The site on this cyclin-dependent kinases regulatory subunit from Basidiomycota posed a mixed chemical problem. Basic side chains and a polar loop with exposed backbone lay beside a partly hydrophobic helix, so a nanobody had to meet charge, hydrogen-bonding groups and greasy surface within one footprint. All structures and binding effects described here were predicted by computation, and none was measured.

Target sequence: MSKEEAPNEPTYEDYVERIQYSDKYNDDEWEYRHVILPKKMLKLLPEDYFDPAEPGVLRILSVEEWRQLGITQSMGWEHYEVHAPEPHILLFRREKDFLEKYQALVEAQHKQAEASAPAHAQTNGNK

Starting nanobody: QVQLQESGGGLVQAGGSLRLSCTTSGRTSSLRAVSWFRQAPGEEREFVGAILVTSGSTYYADSVKGRFTISRDNAKNTFYLQMNSLKTEDTAVYYCAASGYIDDIDDEIFYAYWGQGTQVTVSS

The predicted pose of the binder on its target:
């Protein structure tokens, strides 16, 4: 079998599309999930994402950091444990009642916004 | 910035079929899920179904399973809701919505982008 030979250079976005997300699992307090990066993606990550004491092993990443690398899970997840034997697998957890707390927060903000006058006079420097 | 526009709504007799379209534009490369929700007068908005953009996996509310099908046009940024065997209970404004998330696809709170809605009316 032969095919047209184009340069086979995956872009970073190509690796992001290959990220695998496990089904959720849970205990009484937490939902859990693991996220599997393509192994080659690790070589593209900033050096400061890695534990300086353990070569090739990721440290715990902040929400901003793992979103920036391309993980697209919803709100409330935290990277909570490092899986050193397979460093391309990130372990996540979220409180089981997060969605209930989030909905209540949005509803409270909505009621507070009803009491506000329109923002006709907002400042020009809000960029 | 993503804009969504529904089309294809209208009046149809019970037992009939209707196909809705949702056209996406703007920075669509960040989208991961496209879904349909509906709202009948005086009711809460409810999930109808969703498609994961990358995998093509589809999910449906129990009330529409087997009657509704979601698909996409690979050549364009268009998603379809094919509605068959329509019932008067399907009468609602139908909205498409889009998210950058691959999970929690049946919870409207996680969708950042919404169309303006299209009316579907099923008469008996």
């Amino acid at each position: 079998m032969s095919k047209e030979e184009a340069p086979n250079e995956p872009t970073y976005e190509d690796y992001v599309e290959r990220i695998q997300y496990s089904d959720k699992y849970n205990d009484d307090e937490w939902e859990y999930r693991h996220v599997i990066l393509p192994k080659k993606m690790l070589k593209l990550l900033p050096e400061d994402y890695f534990d300086p004491a353990e070569p090739g092993v990721l440290r715990i990443l902040s929400v901003e950091e793992w979103r920036q690398l391309g993980i697209t899970q919803s709100m409330g997840w935290e990277h909570y444990e490092v899986h050193a034997p397979e460093p391309h697998i990130l372990l996540f957890r979220r409180e089981k009642d997060f969605l209930e707390k989030y909905q209540a927060l949005v509803e409270a903000q909505h009621k507070q916004a009803e009491a506000s006058a329109p923002a006709h006079a907002q400042t020009n420097g809000n960029k | 910035q993503v804009q969504l526009q529904e089309s294809g709504g209208g009046l149809v007799q019970a037992g009939g079929s209707l196909r809705l379209s949702c056209t996406t534009s703007g920075r669509t490369s960040s989208l991961r899920a496209v879904s349909w929700f509906r709202q009948a007068p005086g009711e809460e908005r409810e999930f109808v179904g969703a498609i994961l953009v990358t995998s093509g996996s589809t999910y449906y509310a129990d009330s529409v399973k087997g009657r509704f099908t979601i698909s996409r046009d690979n050549a364009k940024n268009t998603f379809y809701l094919q509605m068959n065997s329509l019932k008067t209970e399907d009468t609602a404004v139908y909205y498409c919505a889009a998210s950058g998330y691959i999970d929690d696809i049946d919870d409207e709170i996680f969708y950042a982008y919404w169309g303006q809605g299209t009316q579907v009316t099923v008469s008996s």

Numbering runs sequentially along each chain, not by an antibody scheme. The starting binder engaged mainly through CDR3, with its Arg32 in CDR1 also resting against target Thr72.

## Candidate 1: positions 101 and 104

Tyr101Met with Asp104Thr ranked worse than the start. In CDR3, Tyr101 had lain against target Gln73 and Ser74, while Asp104 had formed salt bridges to target Lys24 and Arg94 and a hydrogen bond to Ser74. The variant could not be placed reliably, and with a ring and a charge removed together, neither could be blamed alone.

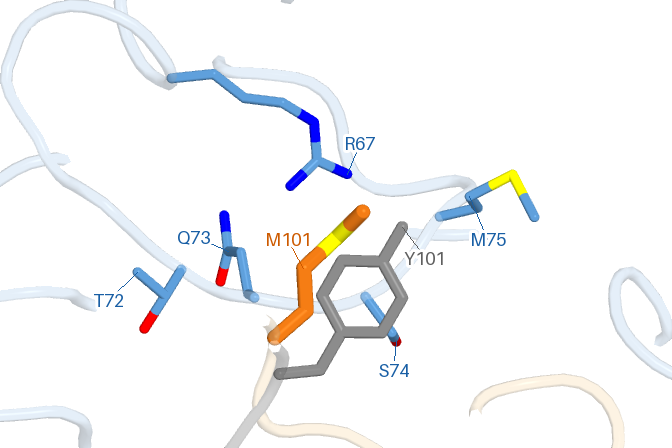
Tyr101Met laid onto the earlier pose near target Gln73 and Ser74, with the old side chain gray, the new one orange and target residues blue. Throughout, dashed lines are the polar contacts of just the one model drawn; the discussion ignores those that don't recur across predictions.

## Candidate 2: position 104

Asp104Met on its own ranked lower than the start. Methionine is uncharged and cannot replace the salt bridges to target Lys24 and Arg94. That loss was the likely cost, although no dependable pose emerged to confirm it.

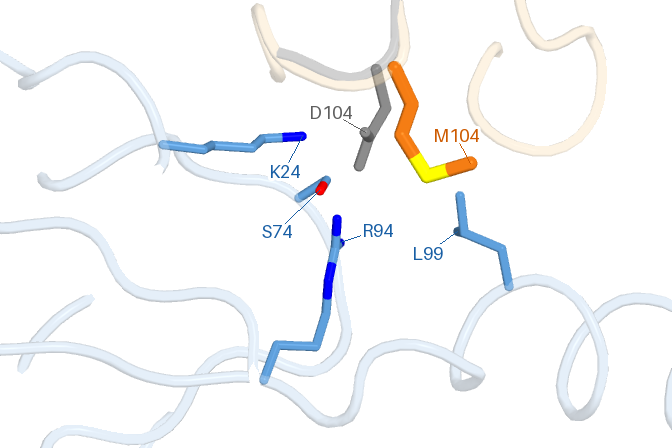
Asp104Met overlaid on the earlier pose, with target Lys24, Ser74 and Arg94.

## Candidate 3: position 109

Ile109Leu was expected to hurt binding relative to the start. This CDR3 isoleucine had sat against Tyr102 and Gln103 on the target helix, whereas the variant's placement was uncertain. Leucine keeps the size and hydrophobicity but moves the branch point, which suggested that shape mattered here.

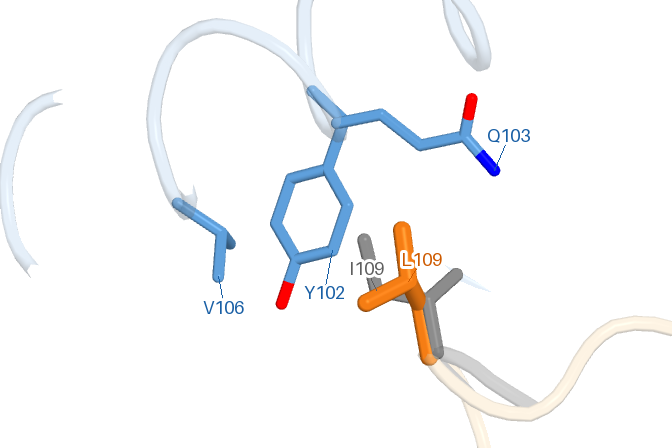
Ile109Leu on the earlier pose, beside target Tyr102, Gln103 and Val106.

## Candidate 4: positions 101 and 103

Pairing Tyr101Trp with Asp103Lys gave a candidate that ranked worse than the start. Asp103 in CDR3 had made a salt bridge to target Arg33 and hydrogen bonds to Trp77 and Ser74, including the serine's backbone. Lysine would bring like charges together there, but the pose was unresolved, and the larger ring at binder position 101 may have contributed.

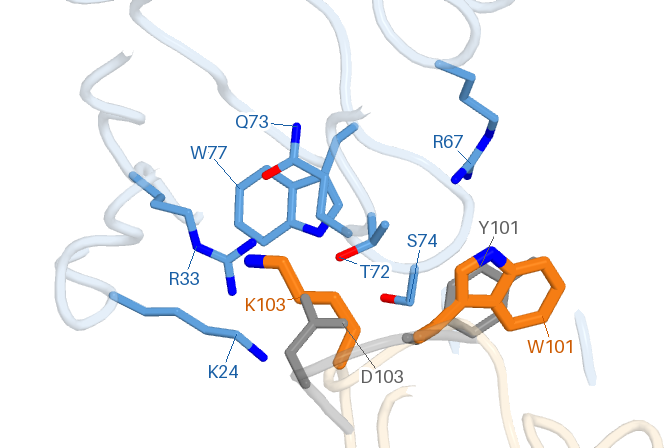
Asp103Lys and Tyr101Trp superimposed on the earlier pose, near target Arg33, Gln73, Ser74 and Trp77.

## Candidate 5: positions 104 and 107

Asp104Gly with Asp107Ser ranked better than the start and became the best design so far. Glycine gave up the salt bridges to target Lys24 and Arg94, and serine replaced a CDR3 aspartate that had only grazed target Leu99. Neither new residue held a steady contact, and the pose shifted. The contacts did not explain the gain, though removing a charge beside a leucine may have helped.

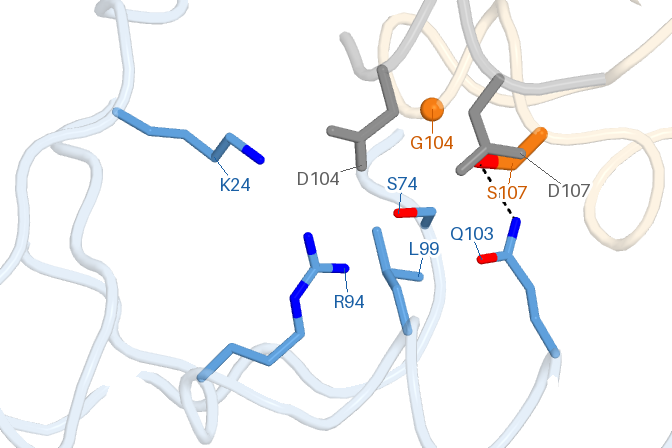
Asp104Gly and Asp107Ser, with target Lys24, Arg94 and Leu99.

## Candidate 6: position 109

Ile109Asn ranked far lower than the best design so far. A polar amide replaced the hydrocarbon that had leaned on target Tyr102 and Gln103, and no credible pose remained. Taken with the leucine result, this suggested that the helix favored both the hydrophobicity and the shape of isoleucine.

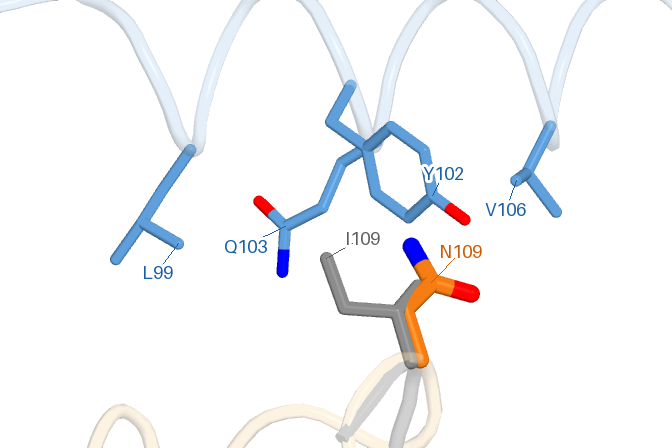
Ile109Asn laid onto the earlier pose, near target Tyr102 and Gln103.

## Candidate 7: position 104

Gly104Asp ranked higher and was carried forward. Where glycine had made no lasting contact, aspartate regained the salt bridges to target Lys24 and Arg94 and the hydrogen bond to Ser74, and also touched Leu99. This design differed from the start only by Asp107Ser, so the serine appeared to have driven the earlier gain despite the glycine.

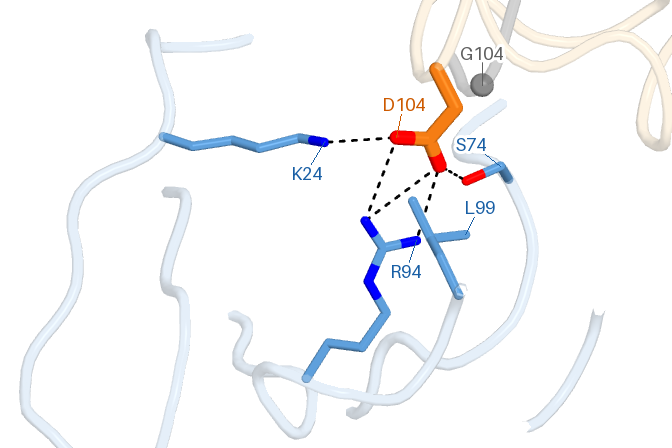
Gly104Asp among target Lys24, Ser74, Arg94 and Leu99.

## Candidate 8: positions 32 and 103

Together, Arg32Gln and Asp103Phe ranked far worse than the best design so far. Binder Arg32 had rested on target Thr72, and Asp103 had linked target Arg33, Ser74 and Trp77. A phenyl ring cannot make those polar bonds, so it was the likelier culprit, but the paired substitutions and an unreliable pose left that open.

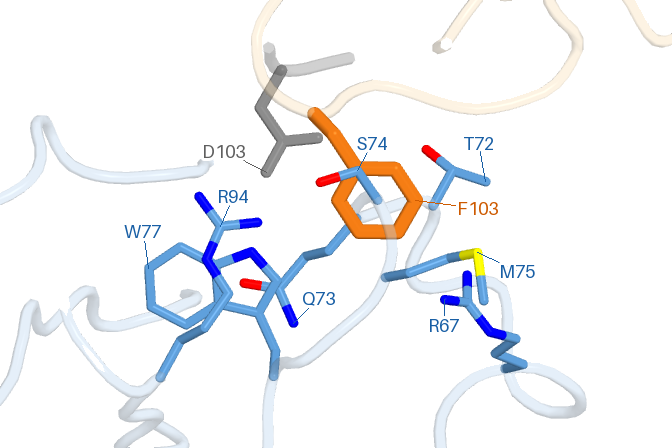
Asp103Phe on the earlier pose, beside target Gln73, Ser74 and Trp77.

## Candidate 9: positions 31 and 101

Leu31Val with Tyr101Phe left the ranking about unchanged, and neither was kept. Binder position 31, in CDR1, had no consistent target contact with either side chain. Phe101 lay against target Gln73 and Ser74 just as tyrosine had, suggesting that the hydroxyl was dispensable.

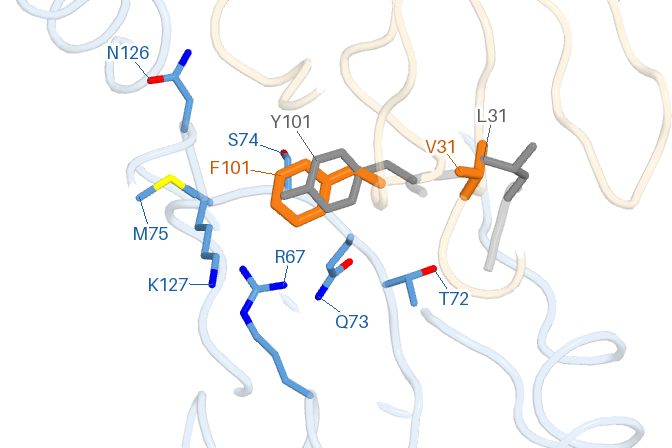
Tyr101Phe and Leu31Val, with target Thr72, Gln73, Ser74 and Met75.

## Candidate 10: position 101

Tyr101Gly was expected to hurt binding greatly. It removed the whole side chain that had covered target Gln73 and Ser74, and the binder no longer settled into a clear pose. Since phenylalanine had been tolerated, the ring probably mattered, although glycine may also have loosened CDR3.

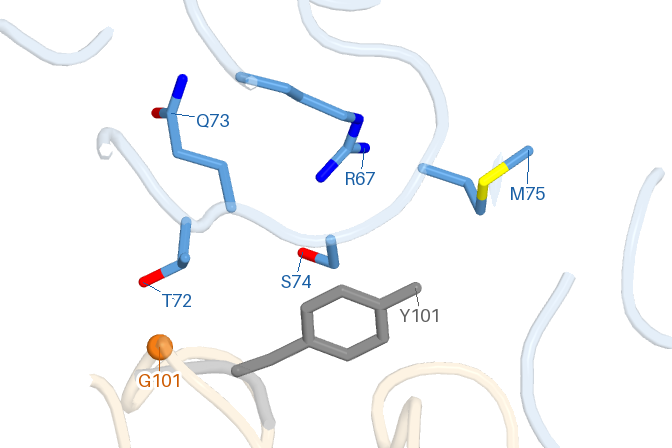
Tyr101Gly beside target Gln73 and Ser74.

## Candidate 11: position 107

Ser107Tyr ranked better and became the best design so far. Serine had only brushed target Leu99, whereas tyrosine packed against it. The order at this position, aspartate below serine below tyrosine, fitted a hydrophobic neighbor that disfavored charge and rewarded a ring large enough to cover it.

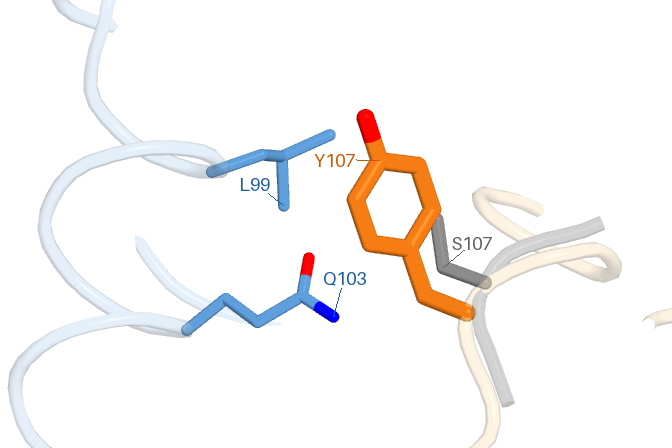
Ser107Tyr next to target Leu99 and Gln103.

## Candidate 12: positions 107 and 110

The combination of Tyr107Leu and Phe110Asp ranked far lower. Binder Tyr107 had covered target Leu99, and Phe110, also in CDR3, had nestled among target Ser74, Met75, Leu99 and Tyr102. Burying a carboxylate in that largely nonpolar patch would probably be costly, but there was no trustworthy pose, and the leucine's share was unknown.

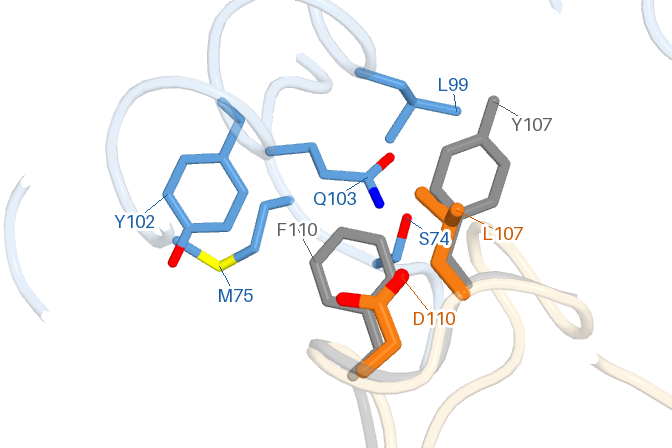
Phe110Asp and Tyr107Leu overlaid on the earlier pose, with target Met75, Leu99 and Tyr102.

## Candidate 13: position 103

Asp103Tyr, made alone, ranked far worse than the best design so far. Aspartate had paired with target Arg33 while hydrogen bonding to Ser74 and Trp77, and the variant had no well-defined placement. Tyrosine can form hydrogen bonds, but it lacks the charge, and its hydroxyl presumably reached too far to serve the same partners.

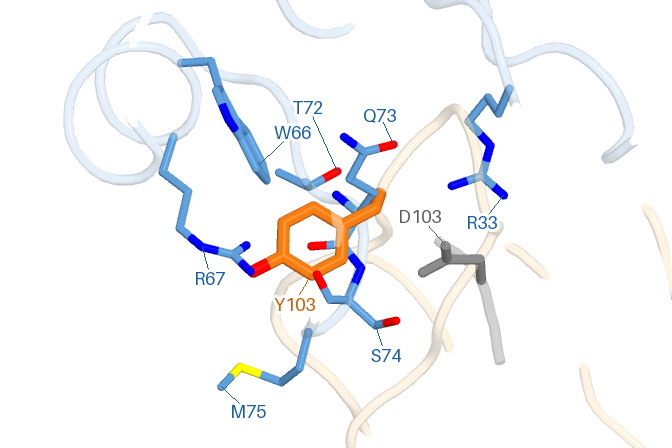
Asp103Tyr on the earlier pose, near target Arg33, Gln73 and Ser74.

## Candidate 14: positions 101 and 110

Tyr101Leu and Phe110Leu together were expected to hurt binding severely. The first removed the ring lying on target Gln73 and Ser74, and the second the ring between that loop and target Leu99 and Tyr102. The pose became uncertain. Hydrophobicity alone seemed insufficient at one or both positions, perhaps because leucine lacks a broad, flat face.

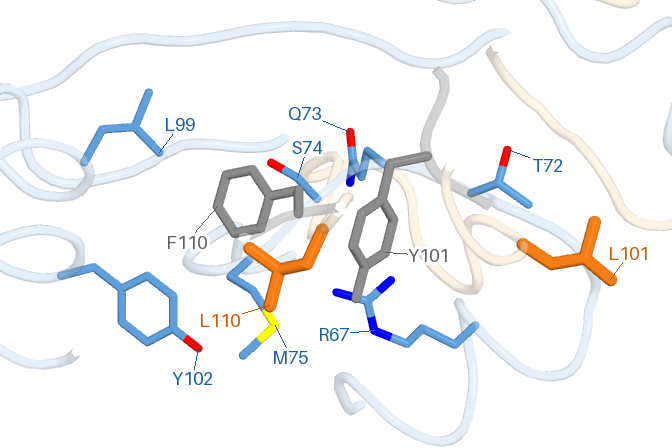
Phe110Leu and Tyr101Leu laid onto the earlier pose, with target Gln73, Ser74, Met75, Leu99 and Tyr102.

## Candidate 15: positions 101 and 107

With Tyr101Ser and Tyr107Trp, the design ranked far lower. The binder's tyrosines had met target Gln73 and Ser74 on the loop and Leu99 on the helix, and the new contacts could not be assigned. Losing the ring at 101 could have sufficed, as the glycine variant suggested, so this said little about tryptophan at 107.

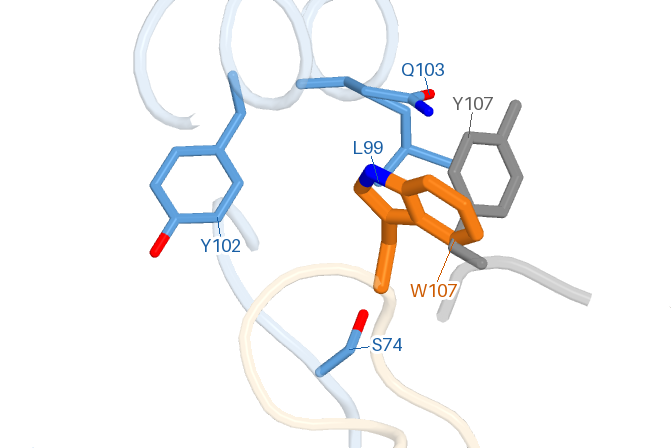
Tyr107Trp superimposed on the earlier pose, near target Leu99, Tyr102 and Gln103.

## Candidate 16: position 103

Asp103Trp ranked far worse than the best design so far. A bulky, neutral indole replaced the small carboxylate held by target Arg33, Ser74 and Trp77, leaving no convincing pose. Every replacement here had both removed the negative charge and added bulk, and either could have been responsible.

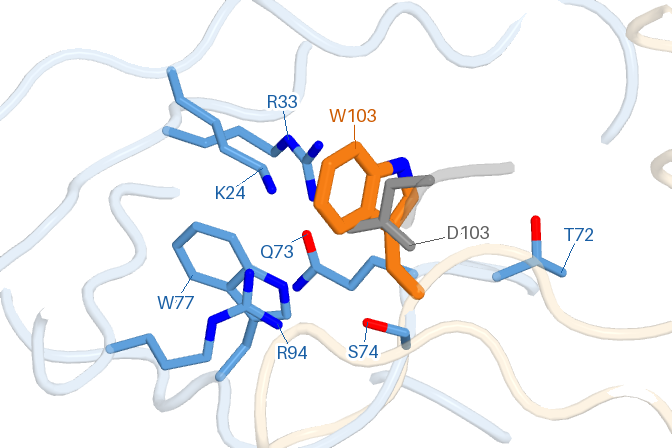
Asp103Trp on the earlier pose, among target Arg33, Ser74 and Trp77.

## The resulting design

Candidate 11 was the best overall. It ranked far better than the start, from which it differed only by Asp107Tyr, and its interface was predicted with moderate confidence.

Final sequence: QVQLQESGGGLVQAGGSLRLSCTTSGRTSSLRAVSWFRQAPGEEREFVGAILVTSGSTYYADSVKGRFTISRDNAKNTFYLQMNSLKTEDTAVYYCAASGYIDDIDYEIFYAYWGQGTQVTVSS

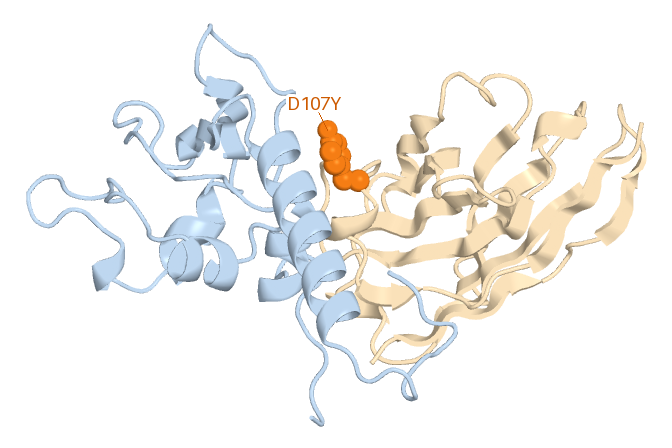
The whole final complex, with the target pale blue, the binder pale orange and the Asp107Tyr side chain as orange spheres.

## What this target wants

The predictions favored a CDR3 with short acidic side chains facing the target's basic residues: Asp103 toward target Arg33, Ser74 and Trp77, and Asp104 toward target Lys24 and Arg94. At binder position 101 they favored tyrosine or phenylalanine over target Gln73 and Ser74. Binder Ile102 touched target Tyr21 and shared a backbone hydrogen bond with Thr72, but was never varied.

Against the target helix, they favored well-fitted nonpolar surface: binder Tyr107 on target Leu99, binder Ile109 on target Tyr102 and Gln103, and probably binder Phe110 between helix and loop, although it was never changed alone. By these predictions, a binder should avoid bulky neutral residues at 103, loss of the acid at 104, removal of the ring at 101, an acid at 107, and polar or differently branched side chains at 109.